The target is a KTSC domain-containing protein from Bacteroidota, and the sequence used here may be a single domain of it.

Target sequence: MQQFTQQQINEALAKIETLDHYTMCRYWRFAPAGTEIYFRNDLPTGEAFKNRLFNHFGGFTPEISKSIGWG

Starting nanobody (VHH) sequence: QGQLVESGGGLVQPGGSLRLSCADAGDDLSMYITAWYRQAPGKERELVARIDPAGLTDYADFVKGRFTISRDNAKSTLYLQMNSLKPEDTAMYYCARDDPGGNRTLYWGQGTRVTVSA

Predicted starting complex, target first:
Amino acid sequence: MQQFTQQQINEALAKIETLDHYTMCRYWRFAPAGTEIYFRNDLPTGEAFKNRLFNHFGGFTPEISKSIGWG
Amino acid sequence: QGQLVESGGGLVQPGGSLRLSCADAGDDLSMYITAWYRQAPGKERELVARIDPAGLTDYADFVKGRFTISRDNAKSTLYLQMNSLKPEDTAMYYCARDDPGGNRTLYWGQGTRVTVSA
């Protein structure tokens, strides 16, 4: 399991607040390289990412789902 | 840590119908890509259908309109309505949930058997 420093966690938490709806859906759908910290259930970054995507933005929309497709 | 439990399989004659269900006791399926896969004896497990959080669906070519994937968010339950069943649909059917991160770890149920024979 990849280890992250507290500084990396803090920077990711701040970065999450800047992500737009489309980008967060794309990350959730495809988990591109470099996004591993956002999907760690044992770190606050995983909860923060989910909360912004699903509570703040309301999750996937039909328009975004169609735009990003299945890859 | 959800556990996926499939049900609804059985023995059916060609041309018949079945509805498969999949429940997740520990998690909310509405946030994930969820899917049905199948595996016939001696063959590789293959995608049947998948649905994303917004309801966008994708079907394998062999489905040809015979199956419909759906999800009831209030019950956190995934369904596969299978119509016009053929002997070649005989397989173990698995519910799967796509987990974000890295290589997309899939959580699998234990499967439900569908047998289509005269």
């Amino acid at each position: 399991m990849q280890q992250f420093t507290q500084q990396q966690i803090n920077e990711a938490l701040a970065k999450i607040e800047t992500l737009d709806h489309y980008t967060m859906c794309r990350y959730w759908r495809f988990a591109p390289a470099g996004t591993e910290i956002y999907f760690r259930n044992d770190l606050p970054t995983g909860e923060a990412f989910k909360n912004r995507l699903f509570n703040h933005f309301g999750g996937f929309t039909p328009e975004i789902s169609k735009s990003i497709g299945w890859g | 840590q959800g556990q996926l439990v499939e049900s609804g399989g059985g023995l059916v004659q060609p041309g018949g119908s079945l509805r498969l269900s999949c429940a997740d006791a520990g998690d909310d399926l509405s946030m994930y890509i969820t899917a049905w896969y199948r595996q016939a004896p001696g063959k590789e497990r293959e995608l049947v259908a998948r649905i994303d959080p917004a309801g966008l669906t994708d079907y394998a070519d062999f489905v040809k309109g015979r199956f419909t994937i759906s999800r009831d968010n209030a019950k956190s339950t995934l369904y596969l309505q299978m119509n016009s069943l053929k002997p070649e649909d005989t397989a173990m059917y698995y519910c799967a949930r796509d987990d974000p991160g890295g290589n997309r770890t899939l959580y699998w149920g234990q499967g439900t058997r569908v047998t289509v024979s005269a």

The site combines helices and loops. The target's helices present Trp28, Arg29, Glu36, Phe39, Phe54, Ser65 and Lys66, while its loops add Phe60, Gly69 and Trp70. Numbering runs sequentially along each chain, with no antibody scheme, and all mutations are in the binder. The structures are models, and every statement about binding is a prediction computed from them, not a measurement.

## Variant 1: D52L and L56H

With D52L and L56H, predicted affinity is far lower than for the starting design. In the binder's CDR2, Asp52 normally forms a salt bridge with target Arg29 and a hydrogen bond to target Ser65, while Leu56 rests against the target's Ser65 and Trp70. Leucine can make neither of the aspartate's polar bonds, a likely cost, but the variant has no reliable pose to confirm it.

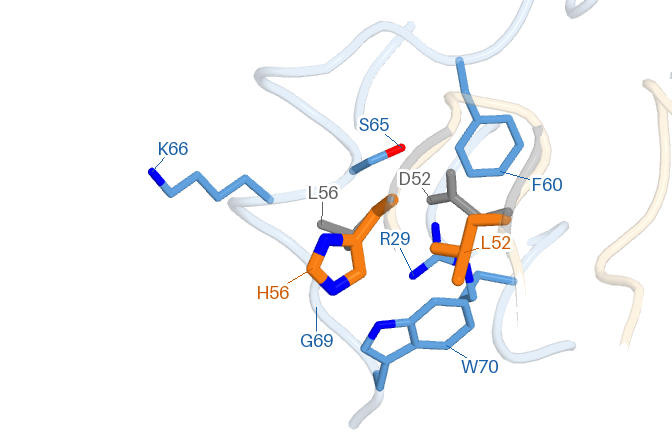
D52L and L56H laid onto the earlier pose, with old side chains gray, new ones orange and target residues, including Arg29, Ser65 and Trp70, blue. Dashes in these pictures mark polar contacts in a single prediction; the text goes by what most predictions agree on, which may be fewer bonds.

## Variant 2: L56S and D58L

The pair L56S and D58L ranks lower than the start. Both original residues lie against target Trp70. Serine offers an indole ring much less nonpolar surface than leucine does, which may contribute, although the modeled placement is uncertain and the two effects cannot be separated.

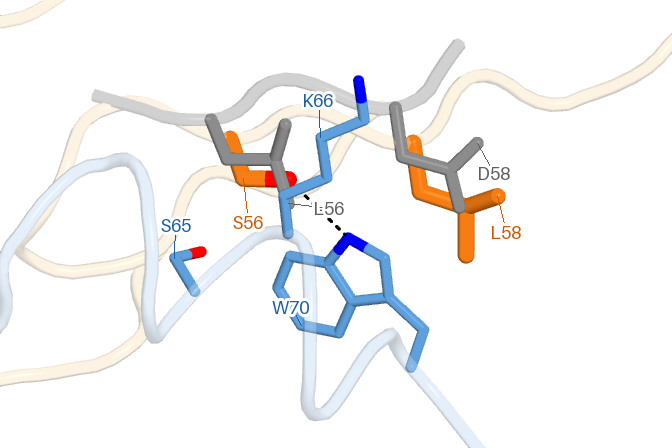
L56S and D58L beside target Ser65, Lys66 and Trp70.

## Variant 3: M31W and G101L

M31W with G101L leaves predicted affinity about the same. Binder Trp31 keeps the methionine's backbone hydrogen bond to target Trp28 and its contact with target Phe54, and adds target Lys50. In CDR3, Leu101 reaches the target's Trp28, Phe39 and Gly46, where glycine only grazed the surface. Binder Tyr32 loses target Trp28, however, perhaps offsetting the gains. Neither mutation is kept.

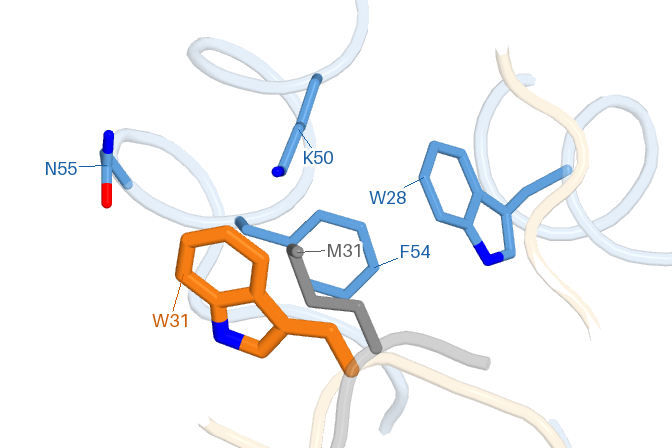
M31W with target Trp28, Lys50 and Phe54.

## Variant 4: P53I

The predicted effect of P53I is negative. Binder Pro53 sits against target Phe60, and proline's compact ring both suits an aromatic face and restrains the backbone. Isoleucine may lose either advantage, though its pose is too uncertain to say which.

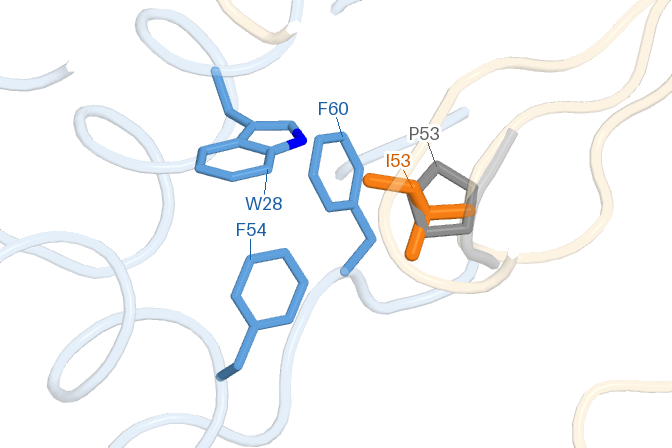
P53I near target Trp28, Phe54 and Phe60.

## Variant 5: M31I and G102P

Combining M31I and G102P gives higher predicted affinity. Binder Ile31 retains the backbone bond to target Trp28 and the contact with target Phe54, and now packs against that tryptophan too. Binder Pro102 meets target Glu36, whereas glycine only brushed target Ala31. A branched side chain may fit the aromatic pair better, and proline may steady CDR3. Both mutations enter the best design so far.

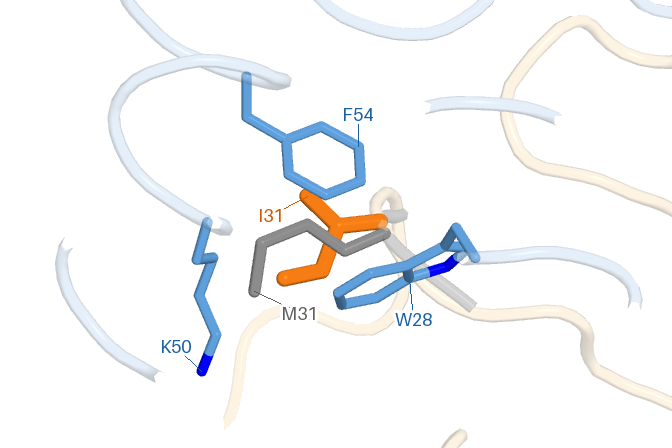
M31I beside target Trp28, Lys50 and Phe54.

## Variant 6: I31Y and P100F

I31Y with P100F ranks lower than the best design so far. Binder Tyr31 trades packing against target Trp28 for target Lys50. Binder Phe100 keeps the proline's contact with target Trp28 and gains a backbone hydrogen bond to target Asn41, but leaves target Phe39. Binder Arg104 also loses its bond to the backbone of target Arg29. The larger rings seem to disturb more than they add.

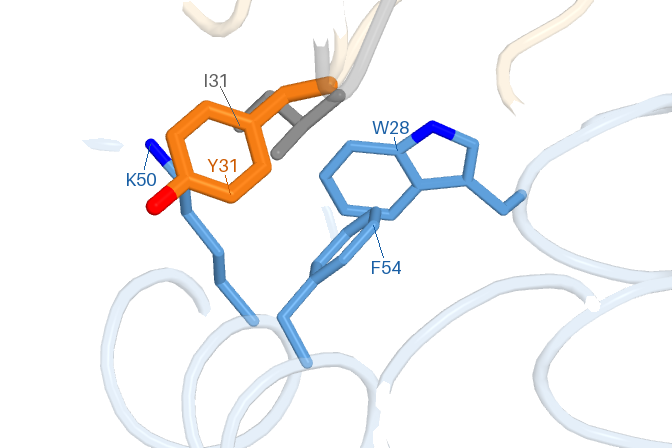
I31Y with target Trp28, Lys50 and Phe54.

## Variant 7: T57V

For T57V, the predicted effect is neutral. Threonine and valine have similar shapes, and both only skim target Trp70, suggesting that the hydroxyl matters little here. The binder keeps Thr57.

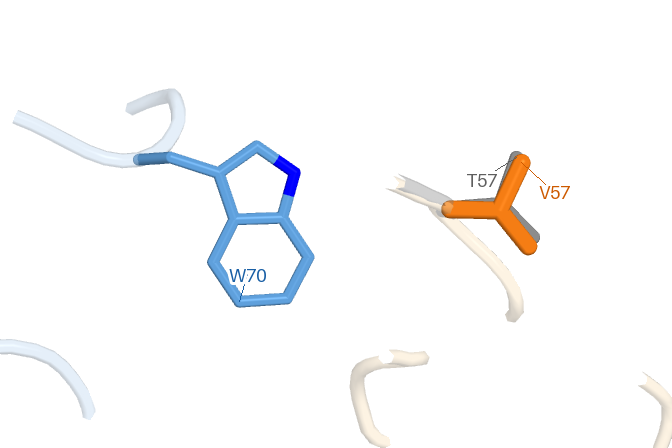
T57V next to target Trp70.

## Variant 8: P53I and T57F

Predicted affinity is lower with P53I and T57F. Binder Ile53 still meets target Phe60, and binder Phe57 hardly reaches target Trp70 despite its size. The losses appear elsewhere: the binder's Tyr32 and Arg104 lose their contacts with target Trp28, and its Leu56 comes off target Trp70. Since P53I also ranks lower alone, it is a plausible cause.

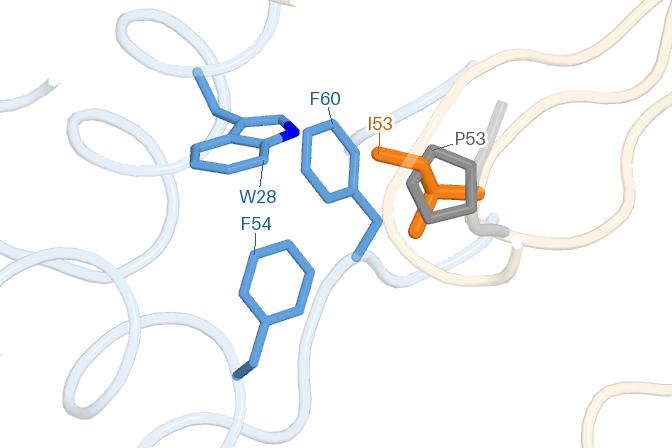
P53I with target Trp28, Phe54 and Phe60.

## Variant 9: A54G

A54G ranks higher. Alanine touches the target's Phe60, Thr61 and Pro62, while glycine gives these up and makes a backbone hydrogen bond to target Ser65. Binder Leu56 also gains target Gly69. Removing the methyl group probably lets the CDR2 turn settle into a better hydrogen-bonding geometry. This is a single mutation, so the gain belongs to it, and it is carried forward.

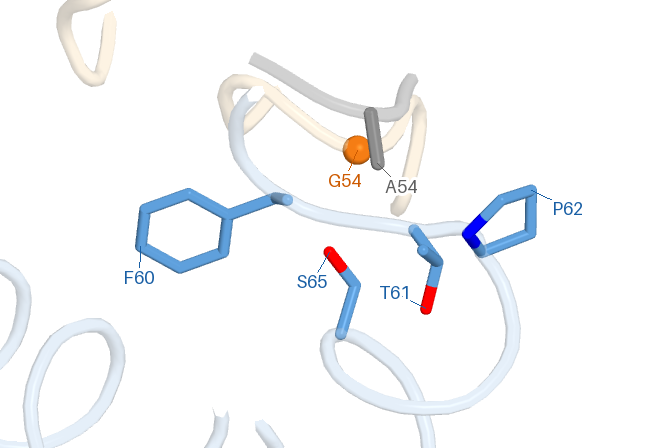
A54G among target Phe60, Thr61, Pro62 and Ser65.

## Variant 10: I31L and R104E

Together, I31L and R104E have a negative predicted effect. Binder Leu31 keeps the backbone bond to target Trp28 but no longer packs against it. Binder Arg104 donates hydrogen bonds to the backbone of target Trp28 and Arg29, a role glutamate cannot fill, and Glu104 finds no lasting contact. Either loss could explain the result.

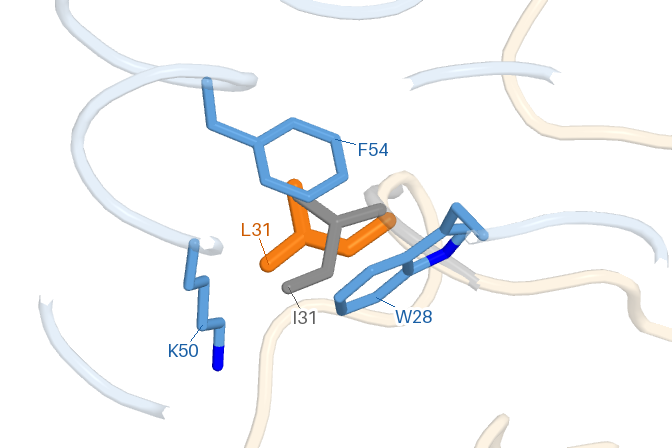
I31L beside target Trp28, Lys50 and Phe54.

## Variant 11: I31V and T57G

I31V with T57G ranks far lower. Valine, one carbon smaller than isoleucine, stays on target Phe54 but loses the packing against target Trp28. Binder Gly57 gains a backbone hydrogen bond to target Trp70. These contacts do not explain so large a drop, though glycine might loosen the strand leaving CDR2.

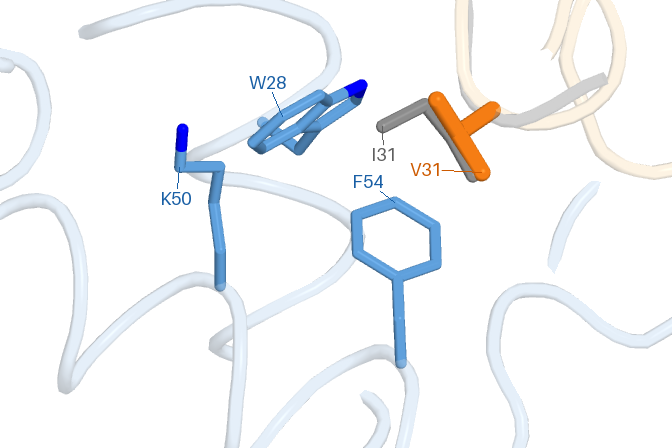
I31V near target Trp28, Lys50 and Phe54.

## Variant 12: I33N and D98L

The mutations I33N and D98L lower predicted affinity. Binder Ile33 lies against the target's Arg29 and Trp70, which the more polar asparagine scarcely touches. Binder position 98 has no stable target contact before or after, so any effect there is probably indirect. Binder Arg104 also loses its bond to the backbone of target Trp28.

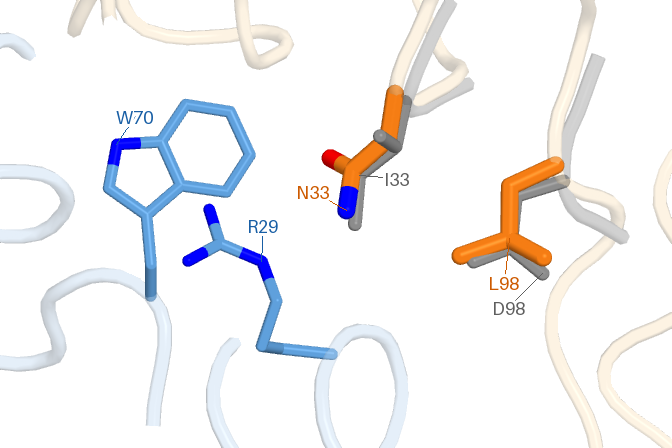
I33N and D98L with target Arg29 and Trp70.

## Variant 13: P53Y and D58V

P53Y plus D58V has a strongly negative predicted effect. The pair replaces the proline on target Phe60 and the aspartate on target Trp70. Tyrosine may be too bulky for the proline's place, but no dependable pose is available to check this.

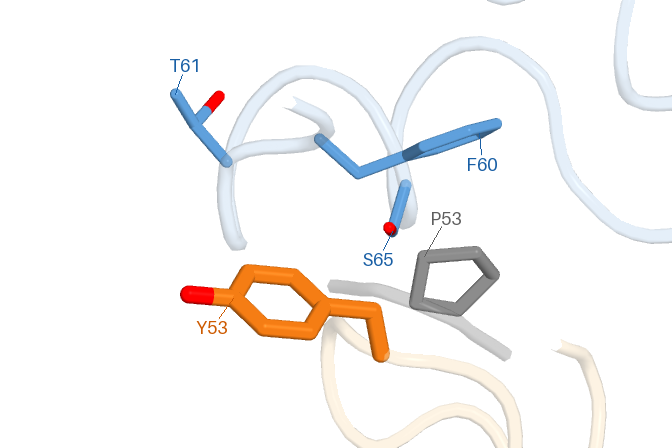
P53Y beside target Phe60, Thr61 and Ser65.

## Variant 14: I33T and R50K

With I33T and R50K, predicted affinity is higher. Binder Thr33 gives up isoleucine's contact with target Arg29 but stays on target Trp70, and binder Lys50 lies against that tryptophan as arginine did. The smaller side chains may accommodate the ring more comfortably, although the contacts show no clear reason for the gain. Both join the best design so far.

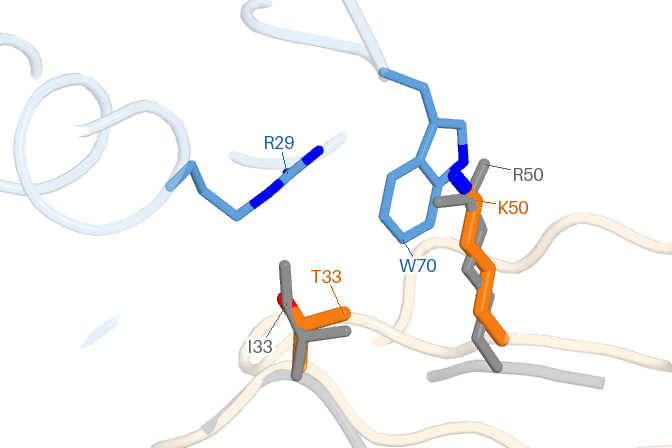
I33T and R50K with target Arg29 and Trp70.

## Variant 15: K50V and P53W

The variant carrying K50V and P53W ranks far lower. It cannot be placed reliably on the target, so the explanation rests on the earlier contacts. Valine may be too short to reach target Trp70 as lysine does, and tryptophan may crowd the spot where proline meets target Phe60.

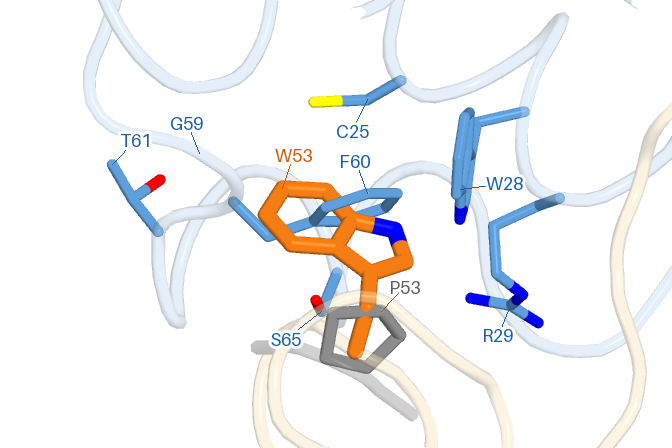
P53W laid onto the earlier pose, near target Trp28, Arg29 and Phe60.

## Variant 16: D52L and L56S

Predicted affinity is far lower for D52L with L56S. By now binder Leu56 spans the target's Ser65, Lys66, Gly69 and Trp70, a surface serine is unlikely to cover. The new pose is uncertain, but both variants containing D52L fall steeply, consistent with a need for the salt bridge to target Arg29.

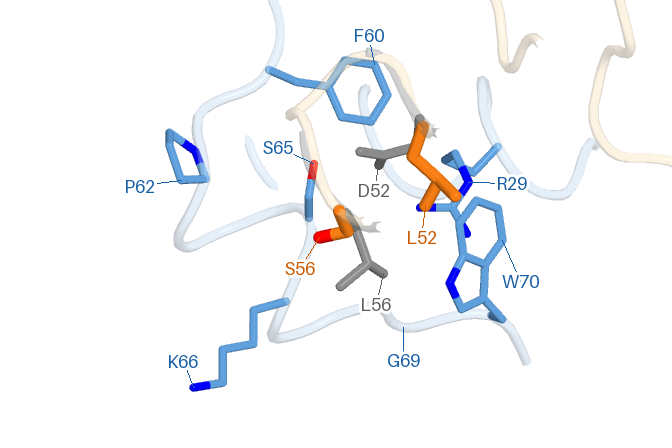
D52L and L56S laid onto the earlier pose, with target Arg29, Ser65, Lys66 and Trp70.

## Variant 17: T33M

T33M ranks lower. Methionine contacts target Arg29 in place of target Trp70. Asparagine at this position also largely loses the tryptophan, while isoleucine and threonine both hold it, so a compact β-branched side chain appears to suit the space.

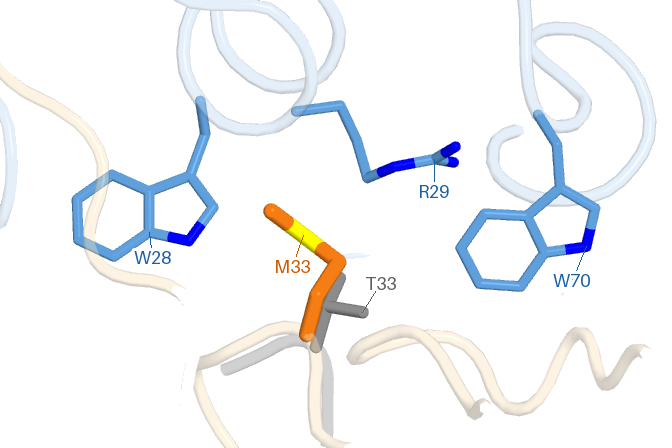
T33M among target Trp28, Arg29 and Trp70.

## Variant 18: I31K and P53V

The predicted effect of I31K with P53V is strongly negative. Lysine brings a charge to where isoleucine meets the target's Trp28 and Phe54, and valine removes the proline ring from target Phe60. Both are plausible costs, though the model yields no trustworthy pose.

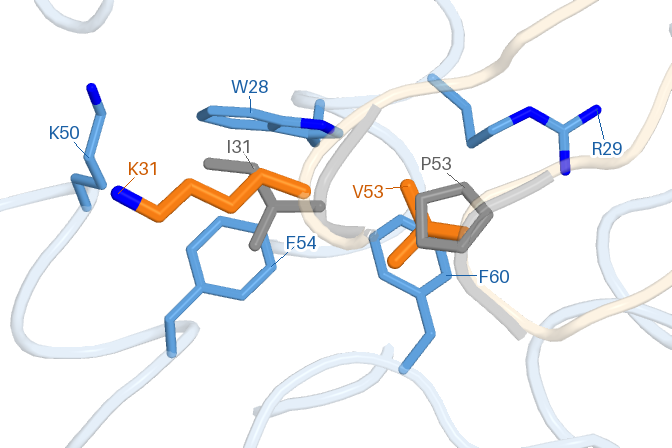
I31K and P53V laid onto the earlier pose, with target Trp28, Phe54 and Phe60.

## Variant 19: I31M and L56Q

I31M with L56Q gives far lower predicted affinity. Returning to methionine removes this position's packing against target Trp28. Binder Gln56 stays on the target's Ser65 and Trp70 and hydrogen-bonds to the backbone of its Lys66, but loses leucine's packing against Lys66 and Gly69. The new bond apparently cannot offset the packing lost at the two positions.

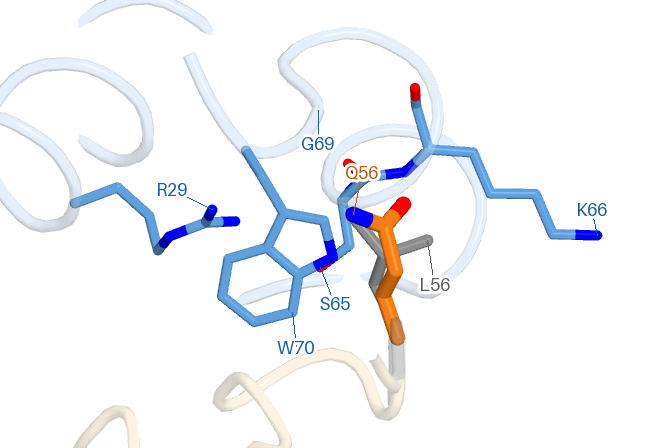
L56Q beside target Ser65, Lys66, Gly69 and Trp70.

## The resulting design

The best design overall carries M31I, I33T, R50K, A54G and G102P, from variants 5, 9 and 14. It ranks far higher than the start, and its interface is modeled with confidence.

Final sequence: QGQLVESGGGLVQPGGSLRLSCADAGDDLSIYTTAWYRQAPGKERELVAKIDPGGLTDYADFVKGRFTISRDNAKSTLYLQMNSLKPEDTAMYYCARDDPGPNRTLYWGQGTRVTVSA

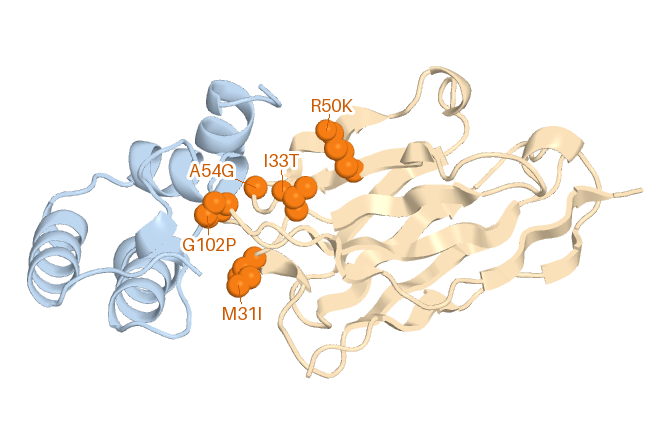
The final complex, with the target pale blue, the binder pale orange and side chains that differ from the start as orange spheres.

## What this target wants

The predictions favor a binder that surrounds target Trp70, here with Thr33, Lys50, Asp52, Leu56 and Asp58, plus a backbone hydrogen bond from Thr57. Within CDR2, they favor a carboxylate at 52 for target Arg29 and Ser65, proline at 53 against target Phe60, glycine at 54 so that the backbone can bond to target Ser65, and a nonpolar leucine at 56.

A second cluster centers on target Trp28, which the binder's Ile31, Tyr32 and Pro100 all touch. Of the residues tried at 31, only isoleucine packs against both target Trp28 and Phe54. Binder Arg104 supplies hydrogen-bond donors for the nearby target backbone, and binder Pro102 rests on target Glu36.

The rankings argue against replacing binder Pro53, putting methionine at 33, removing the charge at 52, reversing it at 104, or making 56 polar. Only the first two rest on single mutations, so the others are less certain. No variant that introduces an aromatic ring ranks higher: on this already aromatic surface, the predictions favor compact, closely fitting side chains.